# Fitting a nanobody to a patch that is part grease, part charge, part strand edge

The difficulty with this site is its mixture. A helix offers oily side chains with charged ones close by, a strand offers polar backbone, and the loops alongside carry both positive and negative charge. A binder has to bury grease without stranding a charge, and satisfy the backbone without crowding it.

The target is the plasminogen-binding protein PgbA N-terminal domain-containing protein, from a hydrothermal vent metagenome. Every structure and every binding effect described here is a computational prediction, not a laboratory measurement.

Target sequence: MRNILFISLLSYFFTSSLMAGFYPSSQTSEVKSFNGNKITLTKPFSHKGMSGIVIHNFGSELQGISNYIIYEGGHNAITVGFEPIVHQELPAVKPKVRVKDKIIGGYLYNNILLLAPDADTYKKITSSAQKNWIHPDLYAMFLSKIGNQIPTKFNLLKFASEYQVGLIYIVEKGKGVLYDPISARYISSTKLSGLPSKGQFPFYMRLGKIDSGWFSRDAKGTYYNTVGNLR

Starting nanobody: EVQLVESGGGLVQTGGSLRLSCTASGSISSFNLMGWYRQVPGTQYELVAGILSDGTAGYEDSVKGRFTISRDNAKNTLYLQMNSLKPEDTGMYYCAGQGLYGSEMSWGQGTQVTVSS

Numbering simply counts along each chain, so it is not a standard antibody scheme.

In the starting model, the binder's CDR1 and CDR2 lie on the target helix that carries Asp137, Leu138, Met141 and Lys145. CDR3 runs along the strand residues Asn132 to Ile134 and reaches His135. Binder framework residues meet the loops around Arg206 to Asp211.

## CDR1 and the tip of CDR3

The first round combines N32T in CDR1 with G102P in CDR3. Asn32 rests on the target's Leu138 and Tyr163, while Gly102 only grazes the strand at Asn132, Trp133 and Ile134. The pair is predicted to bind worse, and the template stays as it was. The model gives no reliable placement for either new residue, so the contacts cannot say which one hurts. Proline's rigidity in a loop is one possible cause.

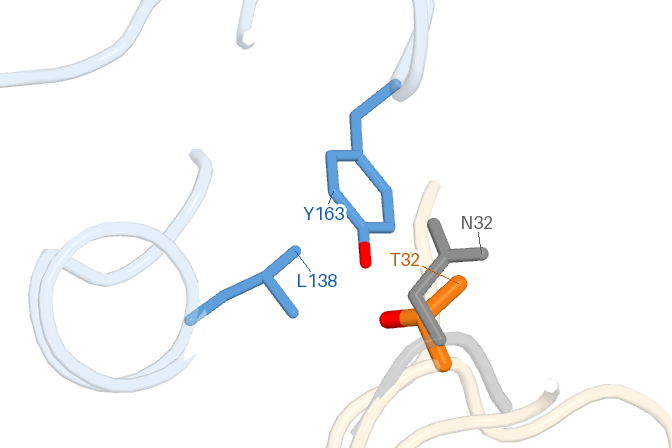
N32T, with the old side chain in gray, the new one in orange and target residues Leu138 and Tyr163 in blue. Dashes in these pictures mark polar contacts in a single prediction; only those that persist from model to model count as bonds in the text.

Next comes L33K, also in CDR1. Leu33 sits against the target's Asp137 and Leu138. This substitution is predicted to be severely harmful, and the template is unchanged. Lys33 has no dependable pose. A likely reason is that a charged side chain suits oily Leu138 poorly, and the nearby negative charge of Asp137 does not appear to make up for it.

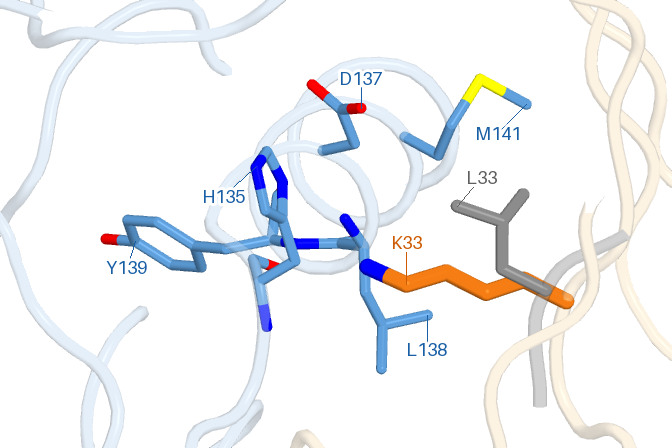
L33K, laid onto the earlier design's pose, with target residues His135, Asp137, Leu138, Tyr139 and Met141.

The third round returns to the tip of CDR3 with G102R, where glycine makes only glancing contact with the strand. Here the modelled interface improves by a wide margin, and Arg102 joins the template. Yet the arginine itself only brushes Asn132 and Trp133, while the binder's Gln98 now also packs against His135. These contacts don't account for so large a gain.

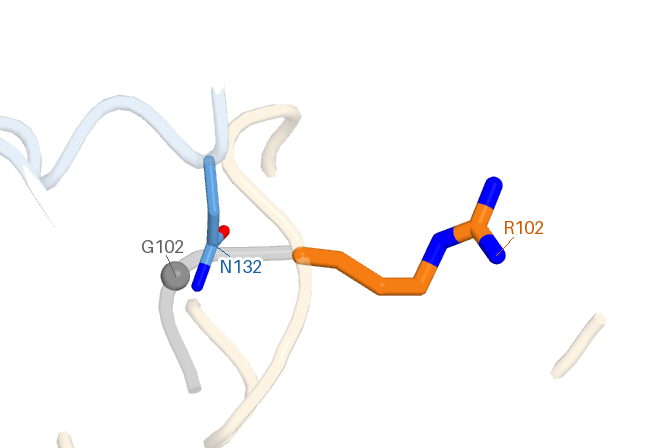
G102R, with the old binder laid onto the new pose, beside target residue Asn132.

## The floor of CDR2 and the end of CDR3

This round pairs L52N in CDR2 with S103N in CDR3. Leu52 covers the target's Met141 and the neighbouring Lys145; Ser103 packs against Asn132. Together they underperform the template badly in silico and are dropped. Neither asparagine is placed with confidence. Swapping an oily side chain for a polar one over Met141 is a plausible part of the problem, but the two changes are not separated.

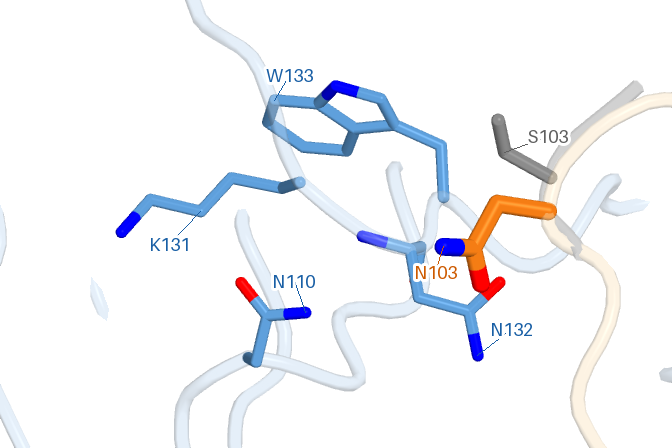
S103N, laid onto the earlier design's pose, with target residues Asn110, Lys131, Asn132 and Trp133.

S103F then tests position 103 alone, with serine still against Asn132 in the template. It is predicted to bind far worse, and serine stays. The model cannot settle Phe103. Phenylalanine is much bulkier than serine and has no hydroxyl, so it probably suits this polar stretch of strand badly.

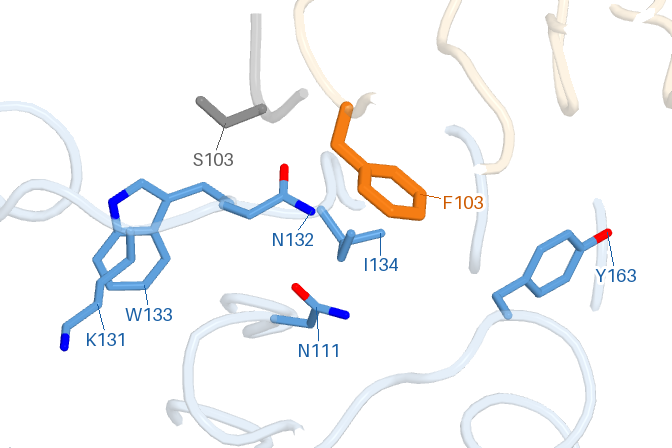
S103F, laid onto the earlier design's pose, with target residues Asn111, Lys131, Asn132, Trp133, Ile134 and Tyr163.

Now T56S in CDR2 comes with Y101R in CDR3. Thr56 packs on the target's Lys145, and Tyr101 lightly touches Asn132. The double change outperforms the template in silico, and both substitutions are carried forward. Ser56 still packs on Lys145 and Arg101 still only skims Asn132. Elsewhere, binder Tyr37 gains packing on Asp137 and Leu47 on Met141. Those gains may contribute, but nothing here divides the credit.

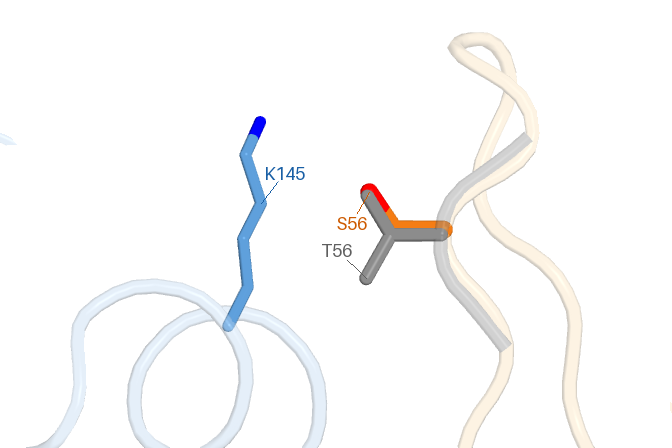
T56S beside target residue Lys145.

## CDR3 at the strand's end

Q98F changes a CDR3 residue that packs on Ile134 and His135 and whose side chain hydrogen-bonds to the backbone of His135. The modelled interface deteriorates sharply, so glutamine remains. Phe98 keeps packing on His135 but cannot make that hydrogen bond, which is the likeliest loss.

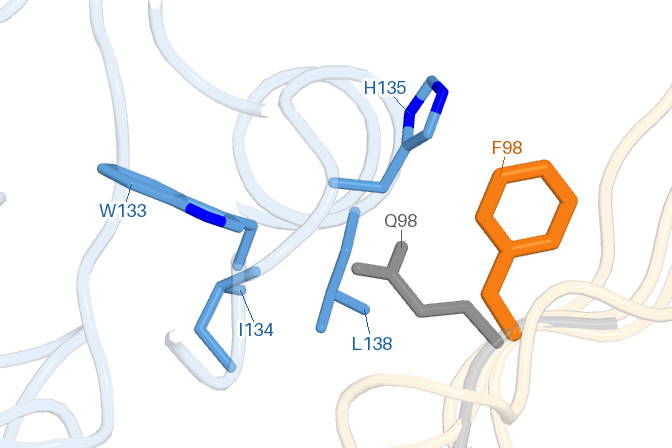
Q98F with target residues Trp133, Ile134, His135 and Leu138.

The following round puts Q98H together with R101F, replacing the same glutamine and the arginine that grazes Asn132. This pair is expected to hurt binding greatly, and the template stands. Neither new side chain has a trustworthy position, so the contacts leave the cause open.

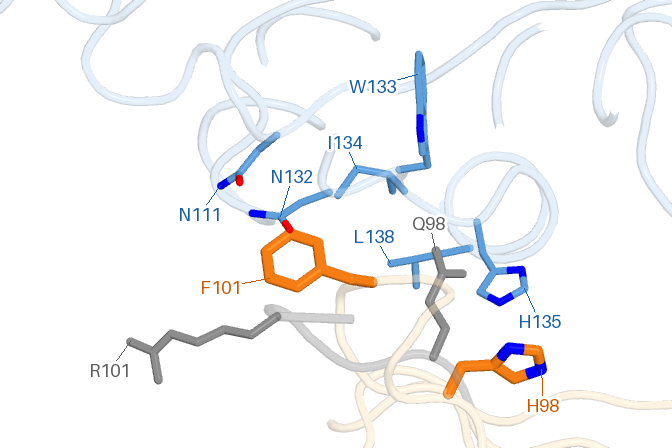
Q98H and R101F with target residues Asn111, Asn132, Trp133, Ile134, His135 and Leu138.

## CDR2 along the helix

L52P and G58V are tried together. Leu52 packs on Met141 and Lys145, and Gly58 barely reaches Met141. The combination is predicted to be strongly harmful and goes no further. No confident contacts emerge for Pro52 or Val58. Proline offers less oily surface than leucine and stiffens the backbone, though valine's share is unknown.

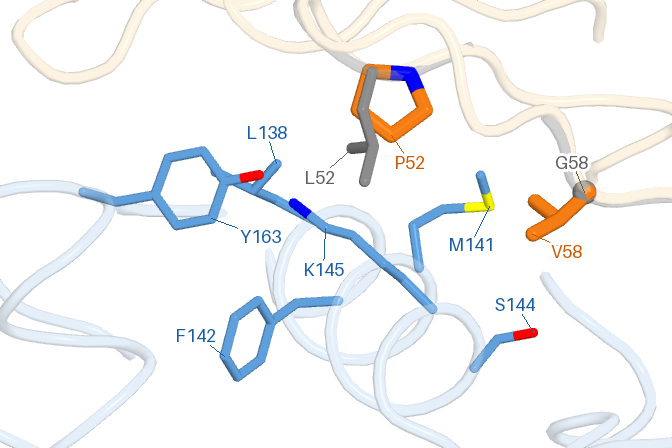
L52P and G58V, laid onto the earlier design's pose, with target residues Leu138, Met141, Phe142, Ser144, Lys145 and Tyr163.

G58D joins S103G in the next round, changing the glycine near Met141 and the serine that lightly touches Asn132 and Trp133. Predicted binding is again far worse, and the template holds. Asp58 does gain contacts, packing on Met141 and hydrogen-bonding to Ser144, but it also brings a negative charge near the target's Asp211. The whole pose shifts, and packing by Tyr37, Leu47 and Gln98 is lost. Charge repulsion may be involved, though S103G could matter as well.

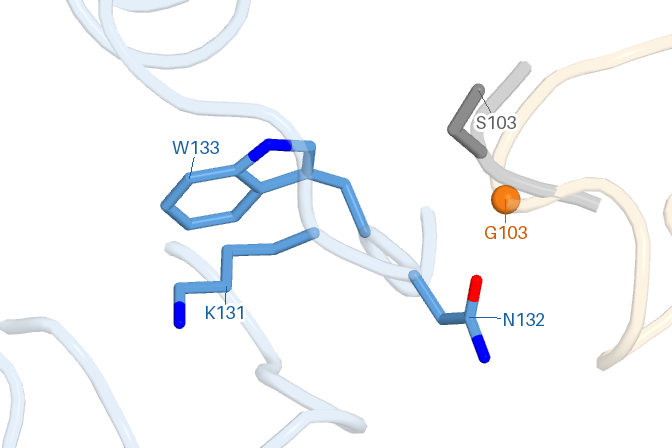
S103G with target residues Lys131, Asn132 and Trp133.

S56G takes away the serine side chain that packs on Lys145. The substitution is expected to hurt, so Ser56 is retained. Gly56 merely brushes Met141, and new packing of Ser103 on Trp133 does not compensate. With no side chain, glycine has little to lay against Lys145.

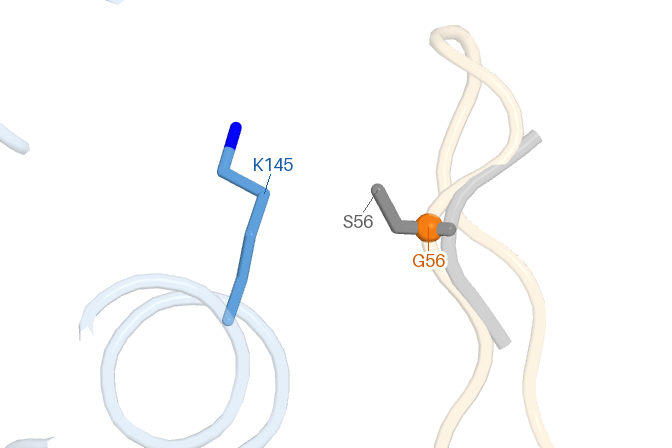
S56G beside target residue Lys145.

L52Y with G58L places larger side chains at both CDR2 positions, where leucine covers Met141 and Lys145 and glycine grazes Met141. It underperforms heavily in silico and is set aside. Neither residue is confidently placed. Added bulk may be more than this surface accepts, but the pair cannot be untangled.

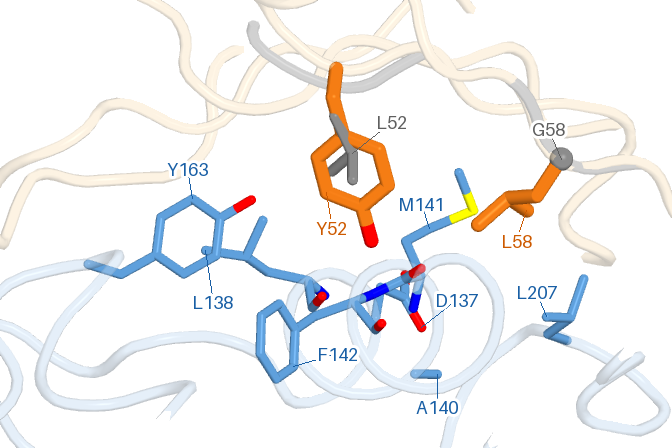
L52Y and G58L, laid onto the earlier design's pose, with target residues Asp137, Leu138, Ala140, Met141, Phe142, Tyr163 and Leu207.

## His135 once more

Q98H now stands alone, against the glutamine that packs on Ile134 and His135 and bonds to the latter's backbone. It is predicted to bind worse, though not as badly as when paired with R101F, and the template keeps Gln98. His98 touches His135 and Arg206 only faintly. Losing glutamine's hydrogen bond is the probable cost.

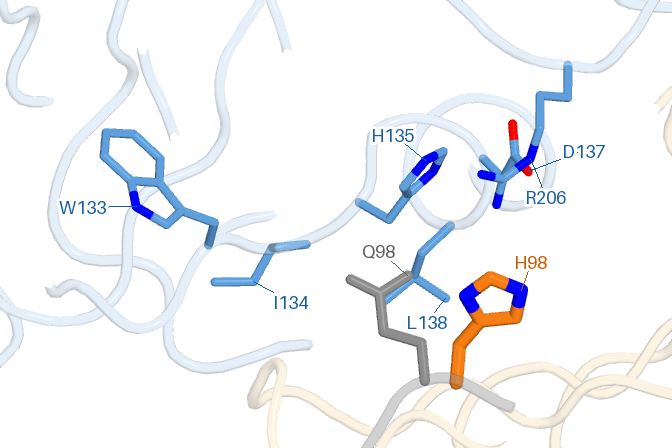
Q98H with target residues Trp133, Ile134, His135, Asp137, Leu138 and Arg206.

## CDR2 beside Met141

A57T and G58A change neighbouring residues that both barely touch Met141. The modelled interface improves, and both enter the template. Thr57 still makes only light contact, whereas Ala58 now packs on Met141, although Gln98 loses its packing on Ile134. A small oily side chain suits methionine, so alanine may be the helpful half, but the two are never tested apart.

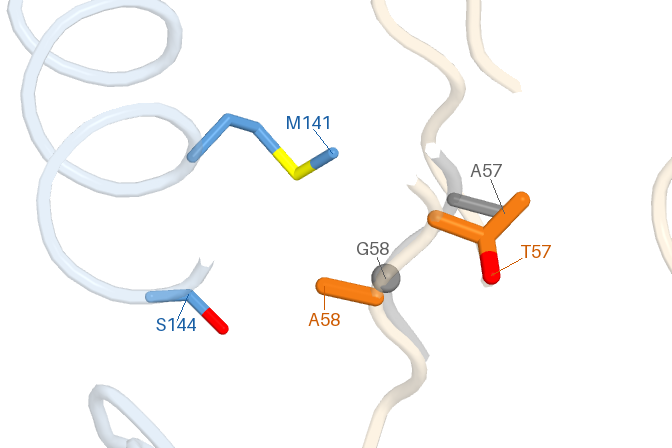
G58A and A57T with target residues Met141 and Ser144.

L52E arrives with R101Y, altering the leucine on Met141 and Lys145 and the arginine near Asn132. Predicted binding falls far below the template, which is left unchanged. Neither new residue has a reliable pose. Glutamate could in principle attract Lys145, but its charge is a poor match for Met141, and R101Y may add to the harm.

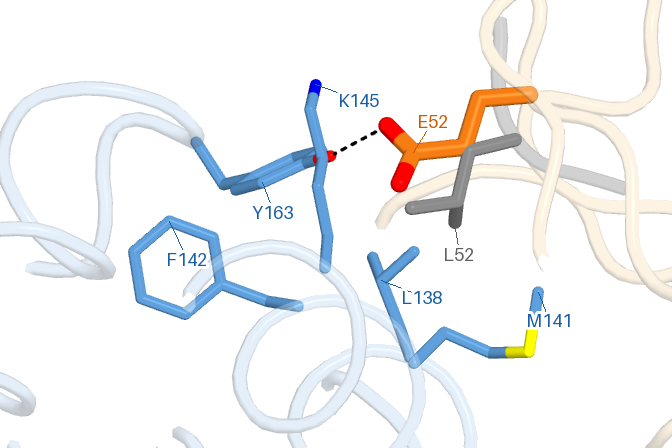
L52E with target residues Leu138, Met141, Phe142, Lys145 and Tyr163.

## The finished interface

That was the last round. The best design overall carries T56S, A57T, G58A, Y101R and G102R, and is predicted to bind far better than the starting nanobody.

Final nanobody: EVQLVESGGGLVQTGGSLRLSCTASGSISSFNLMGWYRQVPGTQYELVAGILSDGSTAYEDSVKGRFTISRDNAKNTLYLQMNSLKPEDTGMYYCAGQGLRRSEMSWGQGTQVTVSS

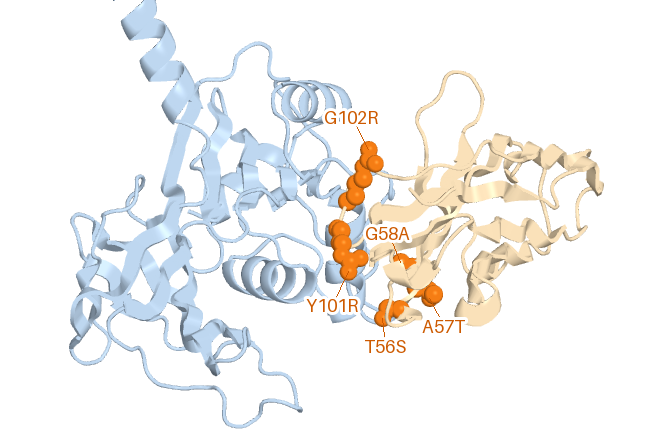
The whole final complex, with the target pale blue, the binder pale orange and the side chains that differ from the start as orange spheres.

## What this target wants from a binder

The predictions favor an oily side chain at binder position 33, over Asp137 and Leu138, where lysine alone fails. They also favor leucine at 52 on Met141 and Lys145. Asparagine, proline, tyrosine and glutamate all coincide with large losses there, though always beside a second substitution.

Position 56 wants a small side chain that can rest on Lys145, since serine serves and glycine does not. At 58, alanine looks suitable beside Met141. Aspartate, valine and leucine appear only in failing pairs, so caution about charge and bulk there is provisional.

In CDR3, Gln98 is best kept for its hydrogen bond to the His135 backbone, which neither phenylalanine nor histidine preserves. Ser103 is also worth keeping: in the final model it hydrogen-bonds with Asn132 and the Trp133 backbone, and phenylalanine alone is strongly disfavored. Arginine at 102 is clearly favored over glycine, and arginine at 101 came in with a gain, but the contacts explain neither well.

Finally, the framework's charges match the target's loops and helix: Asp61 pairs with Lys209 and Lys64 with Asp211, while Asp54 in CDR2 pairs with Lys145. None of these was varied, so keeping them is a sensible inference, not a tested lesson.